# Fitting a minibinder to the B5 domain of a phenylalanine–tRNA ligase

How can a binder cover exposed nonpolar side chains when charged and hydrogen-bonding groups lie right beside them? That is the problem posed by this site on the B5 domain of the chloroplastic phenylalanine–tRNA ligase beta subunit from Phaeodactylum tricornutum. The binder, a 92-residue miniprotein, meets it with a sheet of beta strands. All structures and outcomes here come from computation, and none has been measured.

Target sequence: KVLKPIVLNYKTIVEILGPIKKRTNEHLIYISPETVTDYLKRLNFKFLFDSSTLNWEVTIPSIRSDDITREIDLIEEVGRLHGFNNFLT

Starting binder: GPVLEELKKFTDKELGDDWILLDEGPKVLSVQITYKGKIFILVVGLKESGKYELIIFYIKDDKVDDHTDKIYSAEEVIKQYKSFIKNLIAAN

Modelled complex:
Amino acid sequence: KVLKPIVLNYKTIVEILGPIKKRTNEHLIYISPETVTDYLKRLNFKFLFDSSTLNWEVTIPSIRSDDITREIDLIEEVGRLHGFNNFLT
Amino acid sequence: GPVLEELKKFTDKELGDDWILLDEGPKVLSVQITYKGKIFILVVGLKESGKYELIIFYIKDDKVDDHTDKIYSAEEVIKQYKSFIKNLIAAN
């Protein structure tokens, strides 16, 4: 069975997850594209990143294909790895 | 490498408390600049070609409002990175 890649958009990540808590409460801090890339690597997901569009084309391994089917599912994985308690929203 | 280390040192020298390190590795530097209410993320990545990619995001209200993405020689990426920060400070 051929699994279609999921397109993960950095702009959508920023909009959905928002900023993280600042340790000193001075400034809002946003997740970086390189942090997202590191999380995809930690999940052992294969991807191609297009810096001009800020999109990852992510291939979901078959063992995860039942629970990761949409972009929002990937965004939830990013949020979980970063720690939902760290986001202000 | 020495290019990314120079950029990190320059950022700290010019911006003091108005920036934060987001990512650092042998081929990548990501910083957030929060200066006078404006939020930017700068990502510098060393490509396999030996050239450097500079990505600059402007973030407003939890949205990426604009971004640029350009590839430079090592010497030119340093100039462009420093120029961005100097122009930001000078305009505000």

Each trial edits the incumbent, the best design so far, and is compared with it. Edited residues always belong to the binder, and target residues are marked as such.

## Trial 1

Ile39 rests against target Tyr30, and Val64 against target Tyr10, Lys11 and Val14. What follows from changing both to Trp?

Prediction: The variant is predicted to bind far worse, and the start remains the incumbent. No reliable pose emerges. One or both large rings may crowd the interface.

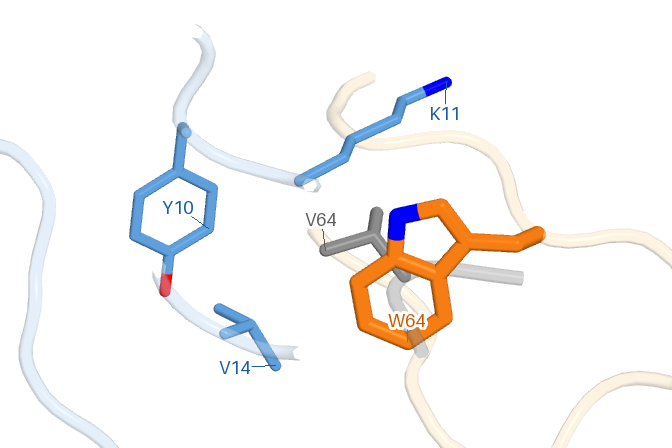
Val64 to Trp, overlaid on the earlier pose, with the old side chain gray, the new one orange, and target Tyr10, Lys11 and Val14 blue. Only one of the repeated predictions is pictured each time, with dashes for its possible hydrogen bonds; the text counts only contacts that most of the models share.

## Trial 2

Ile20, on the first strand, touches target Ile29. What does Ile20 to Asp do?

Prediction: Predicted affinity is higher, and this variant becomes the incumbent. Asp20 still touches target Ile29, and adds a salt bridge to target Arg23 and a hydrogen bond to target His27. A carboxylate probably suits these polar neighbours better than a hydrocarbon does.

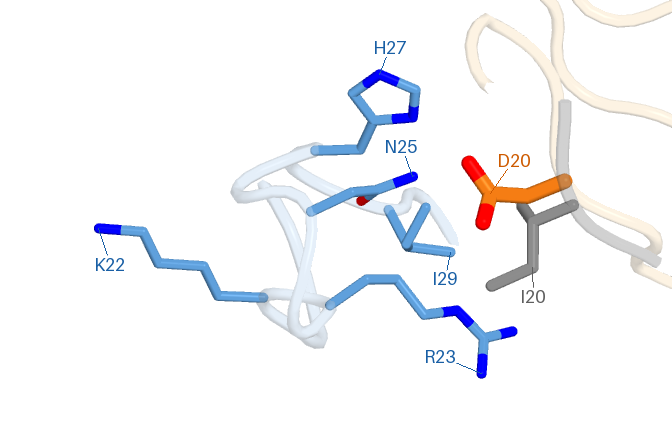
Ile20 to Asp among target Lys22, Arg23, Asn25, His27 and Ile29.

## Trial 3

Leu21 grazes target Arg23, while Gln32 touches target Ile29 and hydrogen-bonds to the backbone of target Leu28 and Tyr30. How do Leu21 to Arg and Gln32 to Arg fare?

Prediction: The pair is predicted to bind much more weakly, with no dependable placement. Arginine may fail to reproduce glutamine's backbone bonds, or may repel target Arg23.

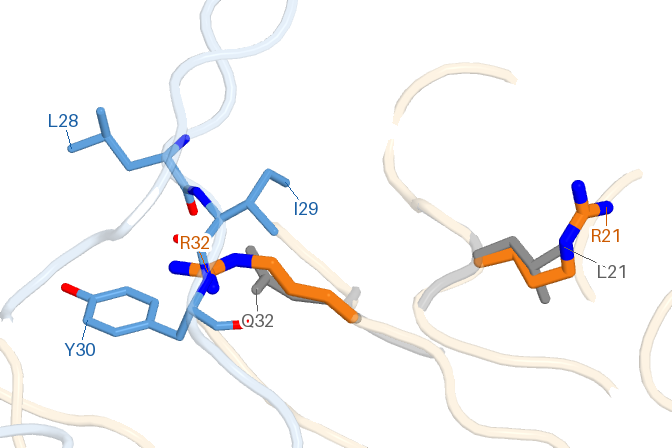
Gln32 to Arg and Leu21 to Arg, overlaid on the earlier pose beside target Leu28, Ile29 and Tyr30.

## Trial 4

Asp17 skims target Asn25 and His27. Asp23 hydrogen-bonds to target Ser32 and Thr35, and Phe57 lies against target Tyr10 and Pro33. What comes of Asp17 to Tyr, Asp23 to Thr and Phe57 to Glu?

Prediction: Predicted affinity is far lower, and the binding geometry is uncertain. Burying Glu57's charge against nonpolar surface is a plausible cause, though it is not isolated here.

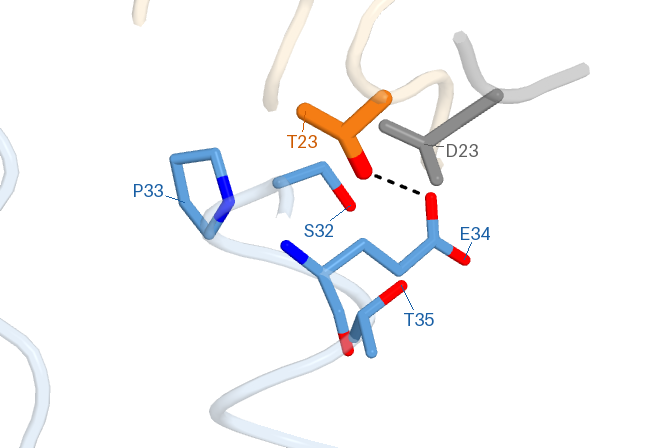
Asp23 to Thr with target Ser32, Pro33, Glu34 and Thr35.

## Trial 5

Val64 sits against the target helix bearing Tyr10 and Val14. His67 hydrogen-bonds to the backbone of target Ser52 and touches target Leu54. What about Val64 to Met with His67 to Leu?

Prediction: This design is predicted to bind far worse and cannot be placed with confidence. Leucine cannot supply histidine's hydrogen bond, and methionine may be too long for valine's space.

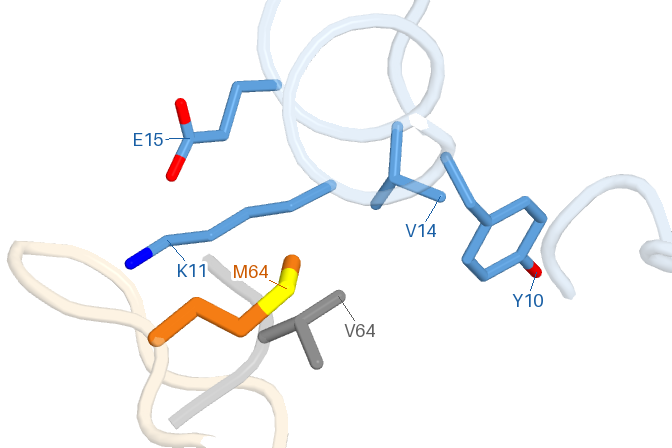
Val64 to Met beside target Tyr10, Lys11, Val14 and Glu15.

## Trial 6

Binder Ser30 brushes target Glu34, Ile41 lightly meets target Tyr10, Tyr30 and Ile31, and Glu53 hydrogen-bonds to target Ser51. How does the design respond to Ser30 to Asp, Ile41 to Glu and Glu53 to Tyr?

Prediction: Much weaker binding is predicted, without a trustworthy pose. Asp30 may repel target Glu34, Glu41 may bury a charge, and Tyr53 may lose the bond to target Ser51.

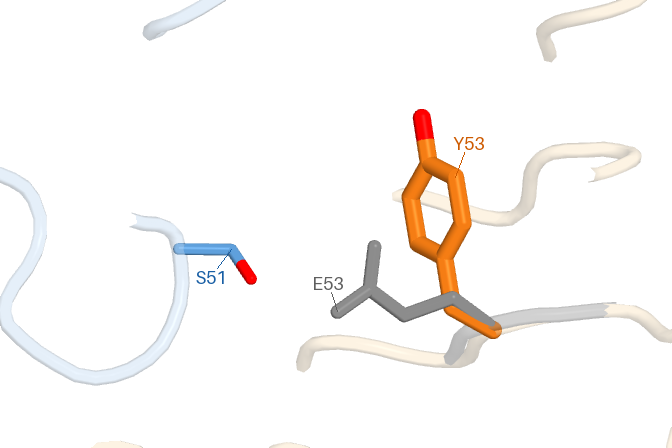
Glu53 to Tyr, overlaid on the earlier pose near target Ser51.

## Trial 7

Glu5 has no steady target contact. Asp62, in a loop, touches target Gly18, hydrogen-bonds to target Tyr30 and pairs backbone to backbone with target Glu15. Asp69 hydrogen-bonds to target Ser51. What results from Glu5 to Asp, Asp62 to Gly and Asp69 to Ala?

Prediction: The variant is predicted to bind more tightly, so all three edits carry forward. Gly62 and Ala69 make only glancing contact, and Asp5 makes no steady one. Elsewhere, Asp20 moves its salt bridge from target Arg23 to Lys22 and gains a hydrogen bond to target Asn25. Perhaps the removed carboxylates cost more to strip of water than their bonds repaid, but no single edit can take the credit.

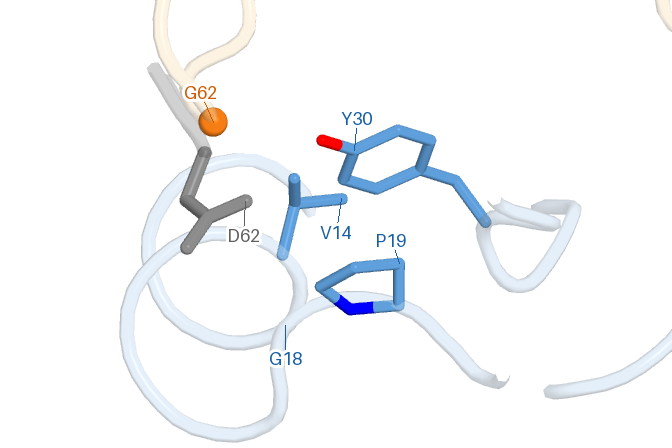
Asp62 to Gly near target Val14, Gly18, Pro19 and Tyr30.

## Trial 8

Asp17 just reaches target His27, and Phe57 nestles among target Tyr10, Pro33 and Leu54. What is the effect of Asp17 to Gln and Phe57 to Tyr?

Prediction: Predicted affinity is much lower. Tyr57 keeps the same neighbours, Gln17 has no steady contact, and Asp20 loses its bond to target Asn25. Tyrosine's hydroxyl may be buried without a partner, although the loop edit could also be responsible.

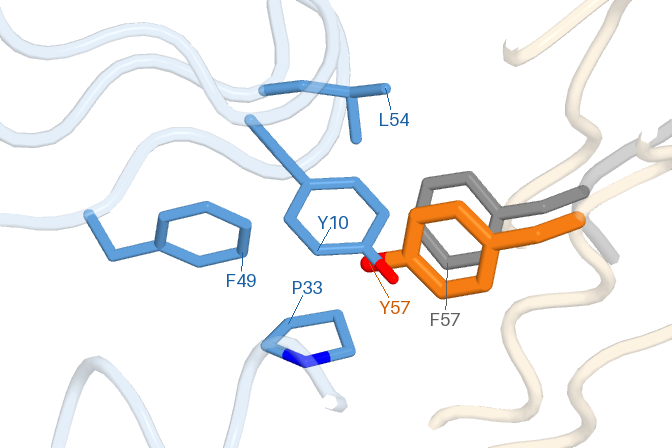
Phe57 to Tyr among target Tyr10, Pro33, Phe49 and Leu54.

## Trial 9

Asp23 hydrogen-bonds to target Ser32 and Thr35, touches target Glu34 and lies near the like charge of target Asp38. What does Asp23 to Pro do?

Prediction: Predicted affinity is about the same, and the incumbent stays. Pro23 scarcely meets the target. Relief from charge repulsion may offset the lost hydrogen bonds.

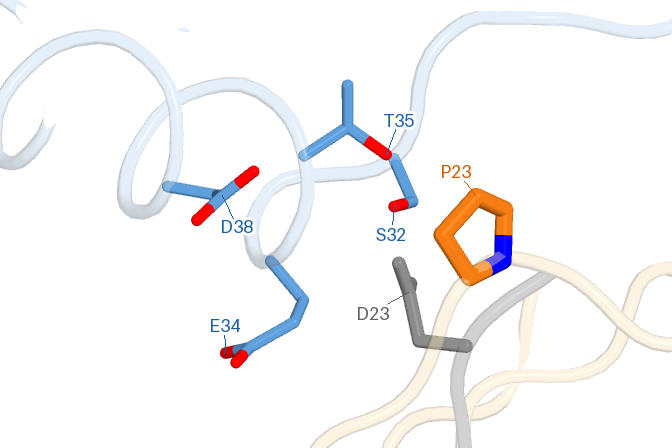
Asp23 to Pro with target Ser32, Glu34, Thr35 and Asp38.

## Trial 10

Glu53 hydrogen-bonds to target Ser51, while Gly62 grazes target Val14, Glu15 and Tyr30. How do Glu53 to Asn and Gly62 to Arg fare?

Prediction: Together they give a design predicted to bind far worse. Asn53 bonds to both the side chain and backbone of target Ser51, and Arg62 reaches target Pro19. Meanwhile, Asp23 loses its bond to target Thr35 and Val28 its packing against target Glu34. These mixed changes do not explain so large a drop.

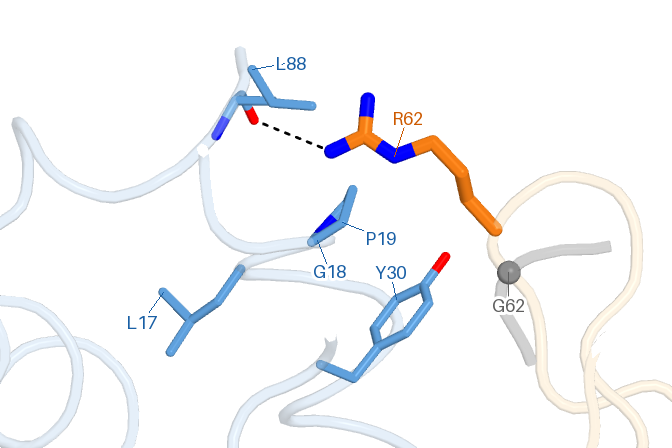
Gly62 to Arg near target Leu17, Gly18, Pro19, Tyr30 and Leu88.

## Trial 11

Thr34 leans on target His27, and Phe57 on target Tyr10, Pro33 and Leu54. What follows from Thr34 to Val and Phe57 to Ala?

Prediction: The variant is predicted to bind about as well, and is not adopted. Neither new residue keeps a steady contact, but Asp23 gains packing with target Thr35, and Ile41 with target Ser32. The phenyl ring appears dispensable, perhaps because other contacts compensate.

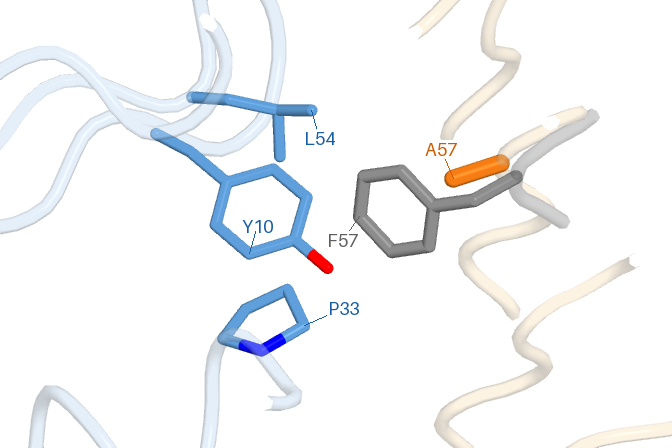
Phe57 to Ala facing target Tyr10, Pro33 and Leu54.

## Trial 12

Leu22 contacts target Ser32, Val28 target Glu34, and Lys63 target Glu15. What happens with Leu22 to Tyr, Val28 to Ala and Lys63 to Thr?

Prediction: Predicted affinity is far lower. Tyr22 gains a hydrogen bond to the backbone of target Tyr30, and Thr63 one to target Glu15. However, Ala28 hardly reaches target Glu34, and Asp20 and Asp23 both lose contacts. The new bonds may come at the expense of the surrounding fit.

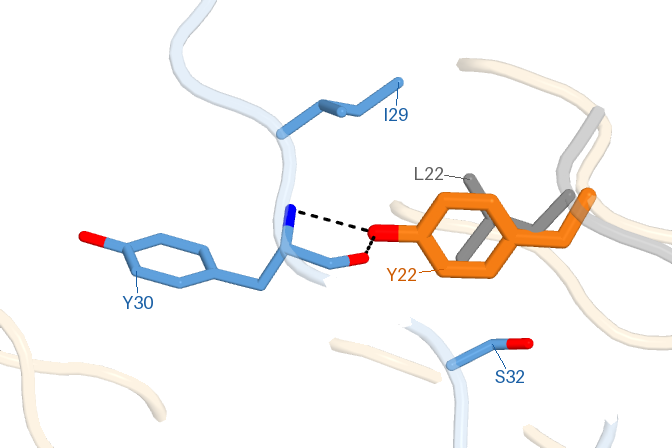
Leu22 to Tyr beside target Ile29, Tyr30 and Ser32.

## Trial 13

Asp18 brushes target His27, and Ile39 lies against target Tyr30. What do Asp18 to Thr and Ile39 to Trp bring?

Prediction: The design is predicted to bind much more weakly and has no convincing pose. Both variants carrying Trp39 fare poorly, which suggests limited room there, though neither tests it alone.

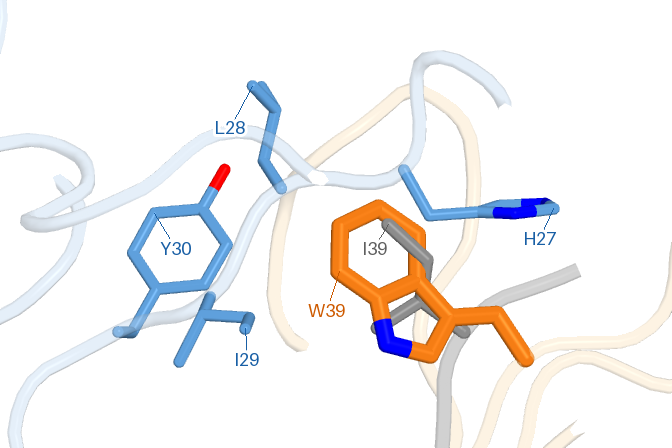
Ile39 to Trp with target His27, Leu28, Ile29 and Tyr30.

## Trial 14

Asp20 forms a salt bridge with target Lys22 and hydrogen bonds with target Asn25 and His27. Phe57 covers target Tyr10, Pro33 and Leu54. What comes of Asp20 to Gly and Phe57 to Glu?

Prediction: Far worse binding is predicted, and the complex cannot be modelled reliably. Glycine cannot make aspartate's side-chain bonds, and glutamate again brings charge to a nonpolar patch. Either could account for the loss.

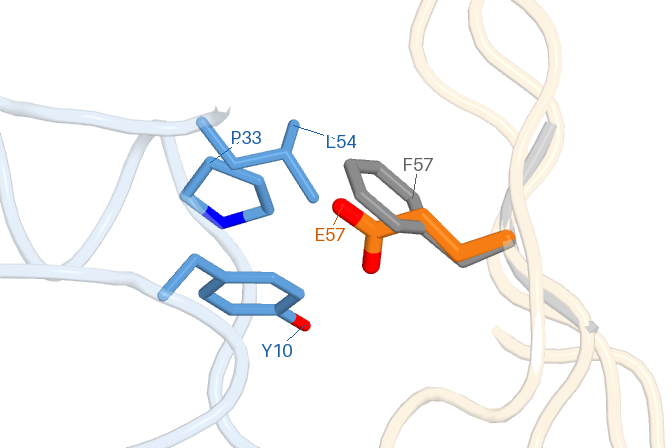
Phe57 to Glu, overlaid on the earlier pose by target Tyr10, Pro33 and Leu54.

## Trial 15

Asp23 bonds to target Ser32 and Thr35, and Phe57 occupies the patch around target Pro33. How does the design respond to Asp23 to Ala and Phe57 to Gly?

Prediction: Predicted affinity is essentially unchanged, and the incumbent stands. Ala23 touches target Glu34, while Gly57 has no steady contact. Asp20 trades its bonds to target Lys22, Asn25 and His27 for a salt bridge with target Arg23. As in trials 9 and 11, neither replaced side chain seems essential.

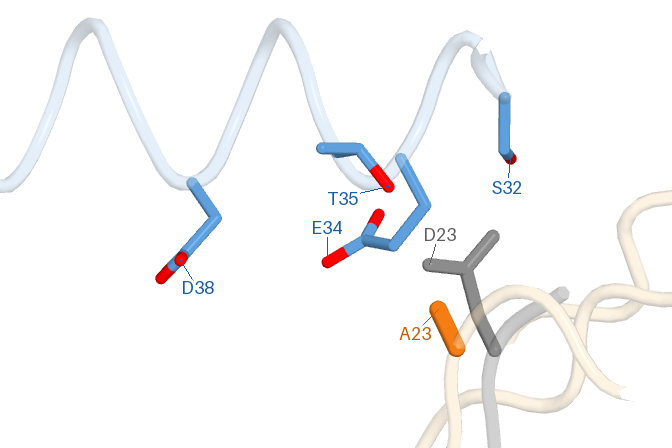
Asp23 to Ala with target Ser32, Glu34, Thr35 and Asp38.

## Trial 16

On the fourth strand, Phe57 meets target Tyr10, Pro33 and Leu54, and Ile59 meets target Tyr30. What is the effect of Phe57 to Ile and Ile59 to Phe?

Prediction: The variant is predicted to bind better and becomes the incumbent. Ile57 keeps the old ring's partners, while Phe59 reaches target Val14 as well as Tyr30. His67 also gains contact with target Thr53. Moving the bulk along the strand probably improves the nonpolar fit, though the two contributions cannot be separated.

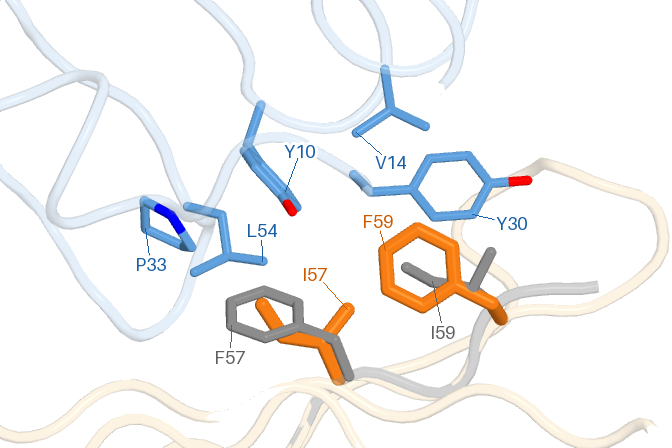
Phe57 to Ile and Ile59 to Phe against target Tyr10, Val14, Tyr30, Pro33 and Leu54.

## What this target asks of a binder

The best design is that of trial 16, predicted to bind far more tightly than the start. It carries Glu5 to Asp, Ile20 to Asp, Phe57 to Ile, Ile59 to Phe, Asp62 to Gly and Asp69 to Ala.

Final binder: GPVLDELKKFTDKELGDDWDLLDEGPKVLSVQITYKGKIFILVVGLKESGKYELIIIYFKDGKVDDHTAKIYSAEEVIKQYKSFIKNLIAAN

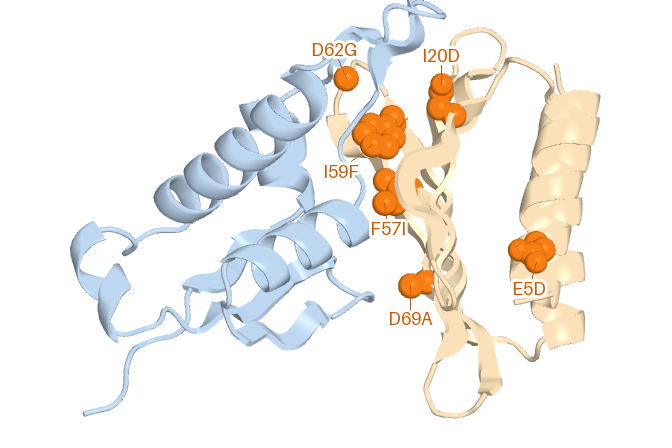
The whole final complex, with the target pale blue, the binder pale orange and side chains that differ from the start as orange spheres.

The predictions favor a nonpolar centre with selected polar contacts around it. The clearest single preference is aspartate at binder position 20, facing the target's polar, basic stretch from Lys22 to His27. In the centre, they favor binder Ile57 with Phe59, flanked by the compact Ile39 and Val64, together covering target Tyr10, Val14, Tyr30, Pro33 and Leu54.

They also favor keeping binder Gln32 and His67, which hydrogen-bond to the target backbone, and Glu53, which bonds to target Ser51, along with small, uncharged residues at binder positions 62 and 69. That evidence comes from combined edits. Binder position 23 tolerates proline or alanine.

With the same caution, the predictions argue against larger side chains at binder positions 39 and 64, arginine at 32 or 62, and a charge at 41. At binder position 57 they favor staying nonpolar: variants that shrink the side chain hold their predicted affinity, whereas those that add a hydroxyl or carboxylate fare far worse.